Q: What surface does this minibinder cover on its target, a DUF4268 domain-containing protein from an unclassified Boseongicola?

The target sequence is: MDIDFDEAVATWLVADGQTLIAPQYPLRIGEDPAAKGPVKWPDILAVRPRDKHIFLCEVTWDKNWKKFGDKIADYREHLDNTRANLNHWLGIGDKEWEISVWYFVPEHPHVAKIRSMRPDDELGLCVTALETITPWNYTWGFRG

The 68-residue starting binder is: SDEIIELAVKFLKMFGPENVPSAPRILVDAFEETGQKERIVKILEDFSKDFPKYYADFMDAVNYIRSQ

Structure prediction before any mutation:
Amino acid sequence: MDIDFDEAVATWLVADGQTLIAPQYPLRIGEDPAAKGPVKWPDILAVRPRDKHIFLCEVTWDKNWKKFGDKIADYREHLDNTRANLNHWLGIGDKEWEISVWYFVPEHPHVAKIRSMRPDDELGLCVTALETITPWNYTWGFRG
Amino acid sequence: SDEIIELAVKFLKMFGPENVPSAPRILVDAFEETGQKERIVKILEDFSKDFPKYYADFMDAVNYIRSQ
């Protein structure tokens, strides 16, 4: 089996039976939601309707810590536009919905560093170690 | 809730069942929470016809709901 970390994360996310995903979703961040403006490309858009939570998932082995904080800050900068666009195109993302960036990264040293990068109360930040979600960790028996 | 049902339907229509593998289970869970048997069976049957490759997945959910 060819292990793609994006596919492994997607499989793990849907295993709870409550999460909808859209891999490679063009996340619109333009001021006019009806127009096709600038987009961001989270690795996975995940939506958990039961608790109205939207996750902008990033799957990475990158060692450059500045890139992680910069990307989180960039999502925070465009958060209001992101909500408006998600509401326009998907009918979600108004203020009742929580939006978080969810990093899937190696446990060491990344997980601890990322947990300190949450910019404020408006954008959530979640982090999960890739080591806990891969097939060789045999936590995958939750699917179906 | 009706919001969960509508969103699952929207994701299936927009992205296809191959990209939304949790949607049948979410619809079954919505049936168990709301009791909307006829509505959710109709939704699942329509998708089974629209996506014949996934017929078994959708009809397994239908058969479960009908047995309740």

A: It covers a largely hydrophobic patch that includes target Leu20, Ile21, Val47, Pro49, Leu90 and Ile92. Binder helix 1 lies across it, while helix 2 meets the target loop around Gly17. All structures and outcomes here are computed, not measured. Each round is compared with the template, the best design so far.

Q: What do the binder mutations p.Leu7Met, p.Phe11Arg and p.Asp29Glu do together?

A: Predicted binding is greatly reduced, with no reliable placement of the binder. In the template, Phe11 rests on target Leu20, Ile21, Val47 and Leu90. Burying a charge there is probably costly, though the three mutations are not separated.

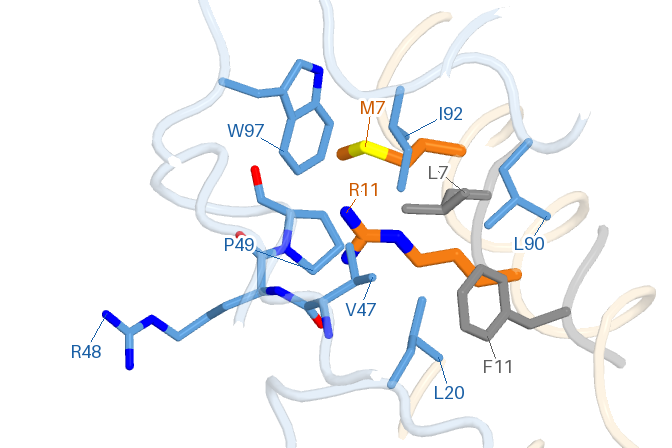
Mutations p.Phe11Arg and p.Leu7Met are overlaid on the template's pose, with old side chains gray, new ones orange and target residues, including Leu20 and Leu90, blue. The close-ups each come from a single predicted structure, whose polar contacts are dashed; some don't hold up in repeat predictions, and the text doesn't count them.

Q: And p.Met14Gln, further along helix 1?

A: Predicted binding is weaker. Methionine lies against target Leu90, whereas glutamine only grazes Trp89 and Leu90. A polar amide seems a poorer partner for these hydrophobic side chains.

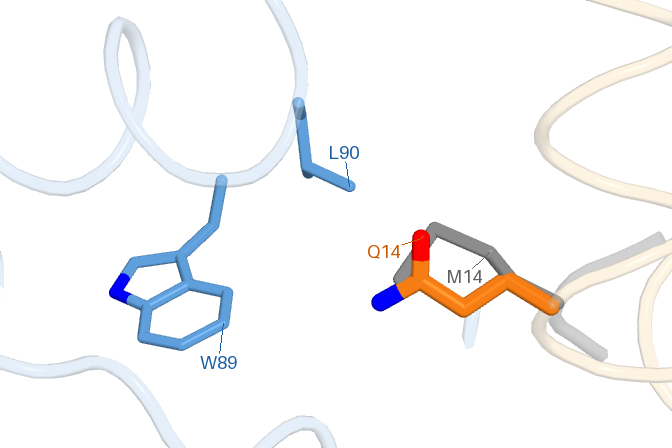
Mutation p.Met14Gln appears beside target Trp89 and Leu90.

Q: What about p.Ser22Asn in helix 2?

A: The variant is less likely to bind, by the model. Serine fits against target Val14 and Gly17 and hydrogen-bonds to the Thr19 backbone. Asparagine may be too large for that space, though its placement is uncertain.

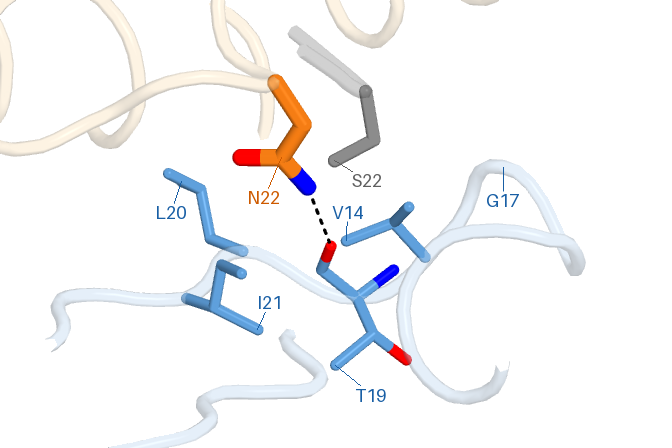
Target Val14, Gly17 and Thr19 are drawn around p.Ser22Asn.

Q: How do p.Ile4Phe and p.Phe11Asn fare?

A: Predicted binding is reduced, and no dependable complex emerges. The template's Ile4 touches target Pro49, and its Phe11 covers the hydrophobic patch. Losing that ring is a plausible cause, but either mutation could contribute.

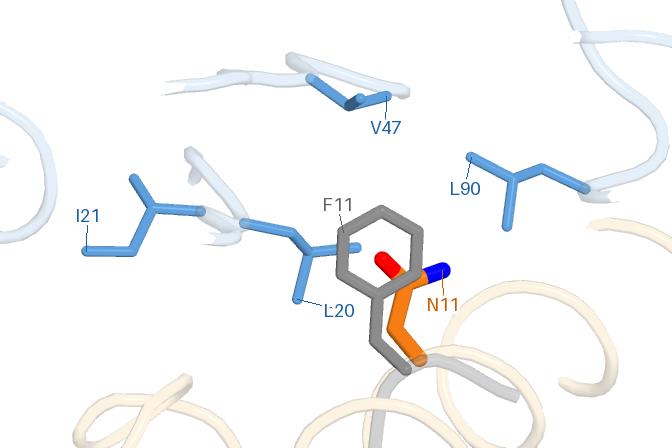
Mutation p.Phe11Asn is overlaid on the template's pose near target Leu20, Ile21, Val47 and Leu90.

Q: What comes of p.Phe15Tyr?

A: Predicted binding is essentially unchanged, so the template stays. The helix 1 ring keeps target Ala22 but leaves Tyr25. Other contacts come and go, perhaps balancing out.

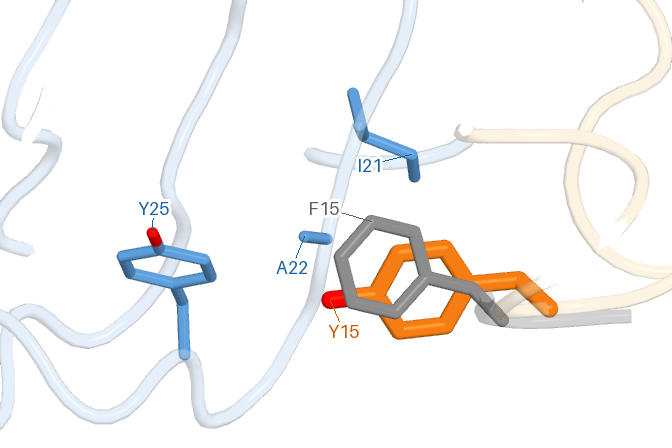
Mutation p.Phe15Tyr is shown with target Ile21, Ala22 and Tyr25.

Q: And reversing a charge with p.Lys10Glu?

A: That weakens predicted binding and leaves the binder's position unresolved. Lysine reaches from helix 1 to target Leu90. The shorter, negative glutamate may pack less well and sit poorly near backbone carbonyls at that target helix's end.

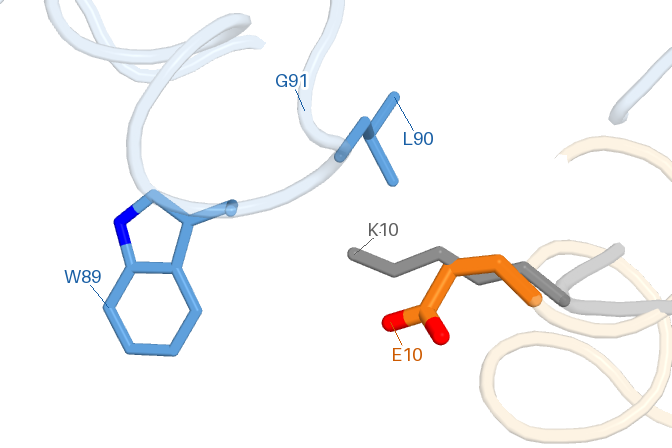
Target Trp89, Leu90 and Gly91 accompany p.Lys10Glu.

Q: What does p.Asp50Lys do in helix 3?

A: Predicted binding stays about level, and the mutation is not kept. Neither side chain has a lasting contact with the target, which probably explains the indifference.

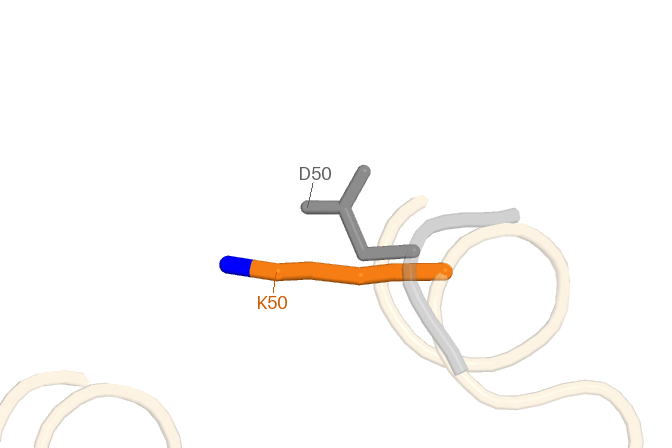
Mutation p.Asp50Lys is shown with no target residue close enough to draw.

Q: How about p.Arg25His with p.Ile26Tyr?

A: Predicted binding is much weaker, without a trustworthy arrangement of the chains. In the template's helix 2, Arg25 meets target Gly17, and Ile26 meets target Gln18 and Leu20. Tyrosine might crowd that site, but this round cannot apportion blame.

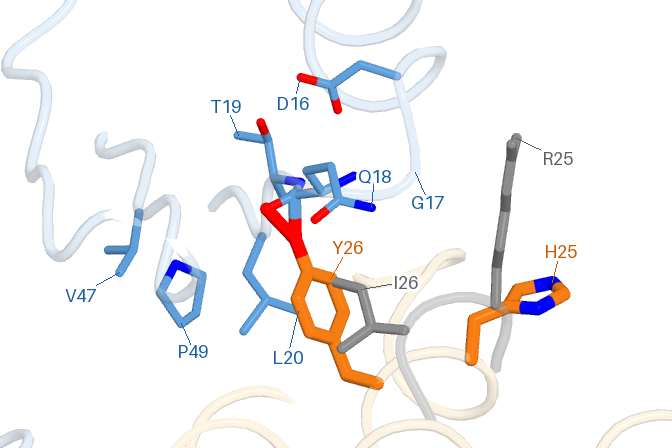
Mutations p.Arg25His and p.Ile26Tyr appear near target Gly17, Gln18 and Leu20.

Q: And p.Ile26Ser alone?

A: The model finds this variant far less likely to bind and cannot place it reliably. Small, polar serine presumably cannot replace isoleucine's packing against target Gln18 and Leu20.

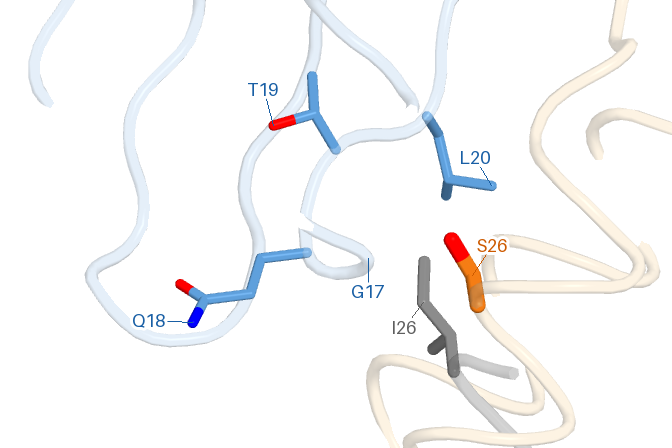
Mutation p.Ile26Ser is drawn beside target Gly17 through Leu20.

Q: What happens with p.Leu7Ile and p.Lys53Asp?

A: Predicted binding is improved, and both enter the template. Binder residue 7 keeps target Pro49 and Ile92 and trades Leu20 for Trp97, so isoleucine's earlier branch may suit this hydrophobic corner. Binder loop residue 53 makes no stable target contact either way, although its charge could still matter.

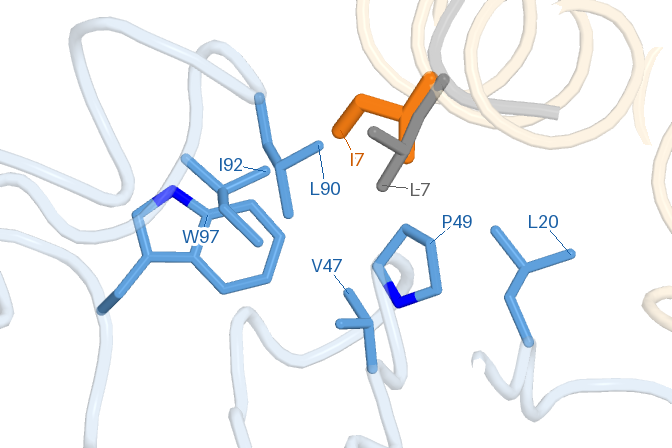
Target Leu20, Pro49, Ile92 and Trp97 are drawn around p.Leu7Ile.

Q: On that template, what does p.Ser22Gln do?

A: It sharply reduces predicted binding, leaving no credible pose. Serine sits against target Gly17 and bonds to the Thr19 backbone. Together with the asparagine result, this suggests too little room for an amide side chain.

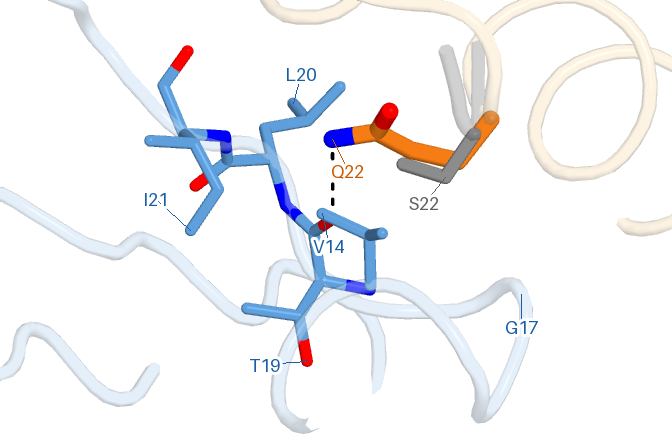
Mutation p.Ser22Gln appears with target Val14, Gly17 and Thr19.

Q: And p.Ile4Trp, near the start of helix 1?

A: Predicted binding is weaker. Tryptophan retains isoleucine's contact with target Pro49 and adds Arg50, so the contacts do not explain the decline.

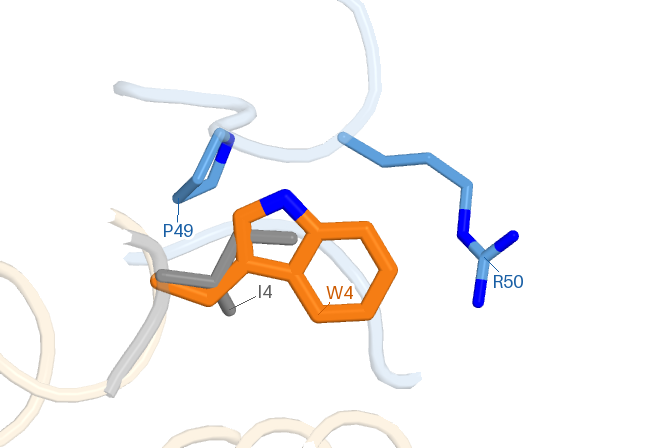
Mutation p.Ile4Trp is shown beside target Pro49 and Arg50.

Q: How does p.Arg25Asn fare?

A: Predicted binding is stronger, and this becomes the template. Arginine simply leans on target Gly17. Asparagine keeps that contact, hydrogen-bonds to the backbones of target Gly17 and Arg143, and touches Phe142. Its short amide seems well suited to exposed backbone. Binder Val28 and Ala61 also gain target Phe142, while binder Asp57 gains target Trp140.

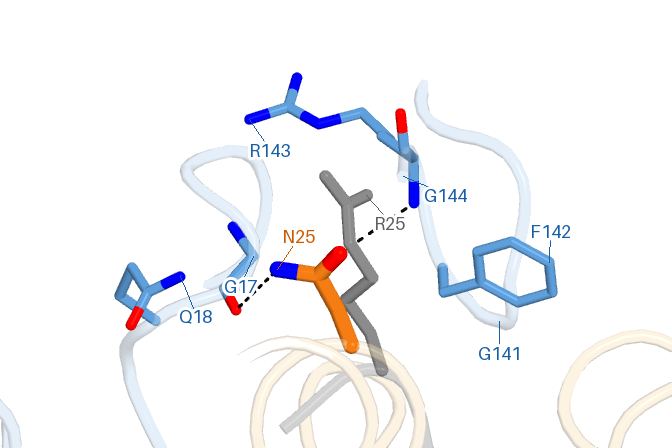
Target Gly17, Phe142 and Arg143 are drawn around p.Arg25Asn.

Q: What if that position then changes by p.Asn25Ala?

A: Predicted binding is reduced, so Asn25 stays. Alanine only brushes target Gly17, and both the hydrogen bonds and the newly gained packing on target Trp140 and Phe142 disappear. This suggests the amide contributes something beyond removing arginine.

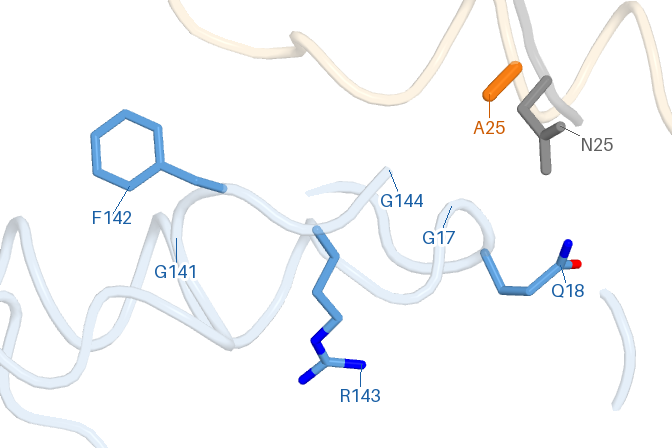
Mutation p.Asn25Ala appears near target Gly17, Phe142 and Arg143.

Q: What about p.Pro21Asn, early in helix 2?

A: Predicted binding is greatly improved, and the mutation is carried forward. Proline touches target Val14, Tyr138 and Trp140, while asparagine keeps only Val14. Binder Lys10 gains a backbone hydrogen bond to target Leu90, and binder Phe15 and Glu18 reach target Leu90 and Ile21, respectively. Some other packing on target Leu20, Trp140 and Phe142 is lost. Replacing rigid proline may let the binder settle differently on the main patch.

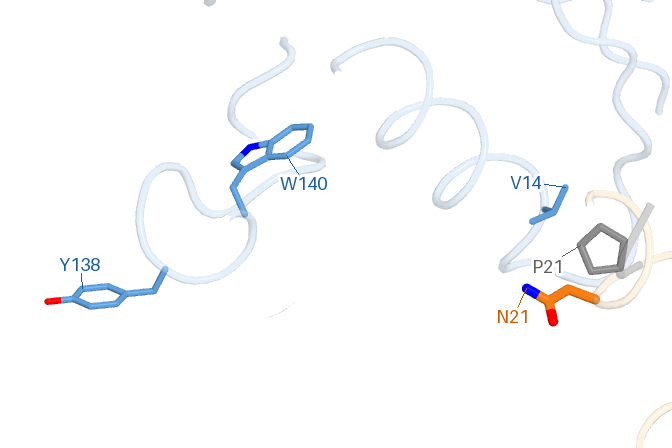
Mutation p.Pro21Asn is shown with target Val14, Tyr138 and Trp140.

Q: What follows from p.Pro17Ala, p.Glu18Pro and p.Val41Ser together?

A: The design is more likely to bind, by the model, and all three join the template. In the binder loop, Pro18 keeps glutamate's contact with target Ile21 and adds Pro23. Binder Asn21 switches from packing against target Val14 to bonding with its backbone. Proline may stiffen the loop and supply a nonpolar surface, but binder residues 17 and 41, though lacking steady target contacts, could contribute too.

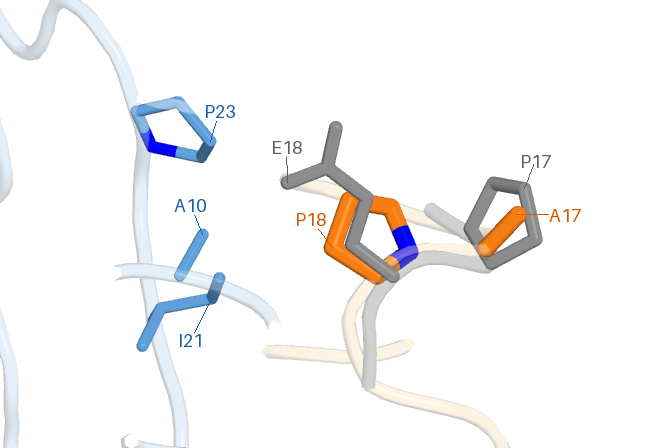
Mutations p.Glu18Pro and p.Pro17Ala appear with target Ala10, Ile21 and Pro23.

Q: And p.Lys10Arg with p.Asn21Arg?

A: Predicted binding is about the same, and neither is adopted. Binder Arg10 preserves lysine's packing and backbone bond at target Leu90, consistent with a long, positive side chain fitting there. Binder Arg21 shifts its backbone bond from target Val14 to Ala15, which it also lies against.

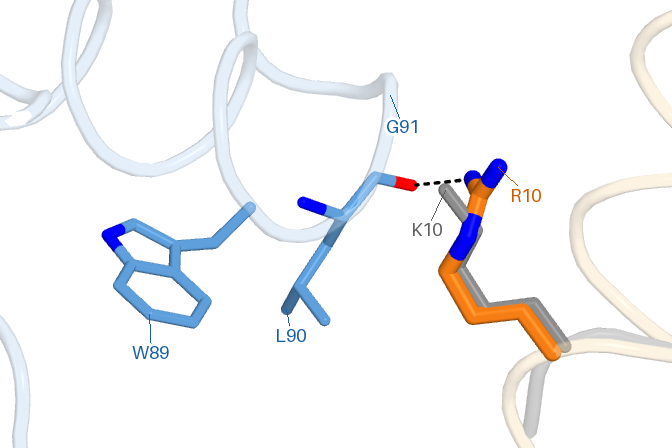
Target Trp89, Leu90 and Gly91 are shown around p.Lys10Arg.

Q: What does p.Ile4Tyr do?

A: It leaves predicted binding roughly unchanged, so Ile4 remains. Tyrosine keeps target Pro49, bonds to its backbone and reaches Lys52, while binder Asn25 loses its packing on target Gly17. Added contacts need not bring a net gain.

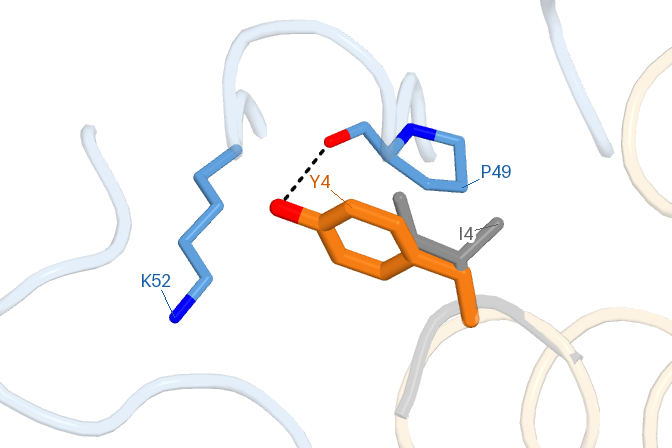
Mutation p.Ile4Tyr is drawn beside target Pro49 and Lys52.

Q: How about p.Ile26Val?

A: Predicted binding is effectively unchanged, and the template stands. Valine holds target Gln18 and Pro49 but loses Leu20, while helix 1 contacts rearrange. Unlike serine, it remains branched and hydrophobic, which may be enough.

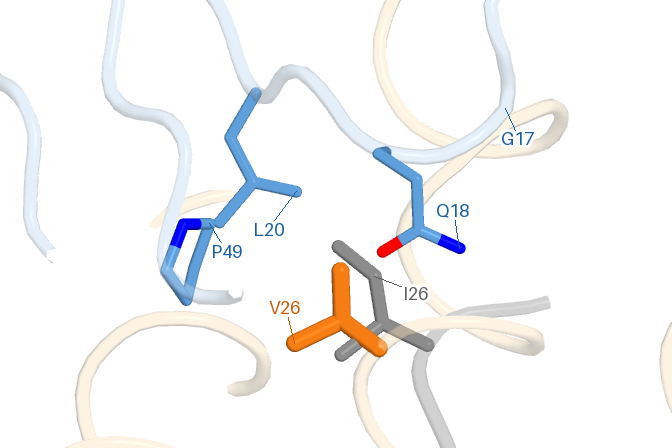
Mutation p.Ile26Val appears with target Gln18, Leu20 and Pro49.

Q: Which design comes out best overall?

A: The current template, whose predicted binding is much stronger than the starting binder's, with a confidently modelled interface. It carries p.Leu7Ile, p.Pro17Ala, p.Glu18Pro, p.Pro21Asn, p.Arg25Asn, p.Val41Ser and p.Lys53Asp.

Its sequence is: SDEIIEIAVKFLKMFGAPNVNSAPNILVDAFEETGQKERISKILEDFSKDFPDYYADFMDAVNYIRSQ

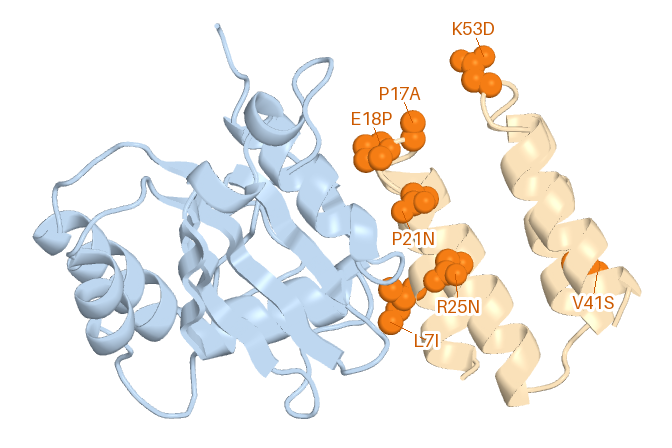
The whole final complex shows the target in pale blue, the binder in pale orange and side chains that differ from the start as orange spheres.

Q: So what does this target want from a binder?

A: Along helix 1, the predictions favor hydrophobic coverage: Ile4 on target Pro49, Ile7 on target Ile92 and Trp97, Phe11 on target Leu20, Ile21 and Val47, and Met14 and Phe15 on target Leu90. A long, positive residue suits binder position 10. The binder loop's Pro18 covers target Ile21 and Pro23, though, like Ile7, it is tested only alongside other mutations.

Along helix 2, they favor compact polar residues that bond to target backbone: Asn21 to target Val14, Ser22 to target Val14, Gln18 and Thr19, and Asn25 to target Gly17. Isoleucine or valine fits binder position 26.

In the binder, they disfavor amides at 22, serine at 26, alanine at 25, glutamine at 14, glutamate at 10, tryptophan at 4 and proline at 21. Polar replacements for Phe11 also look worth avoiding, although that evidence comes only from combined mutations.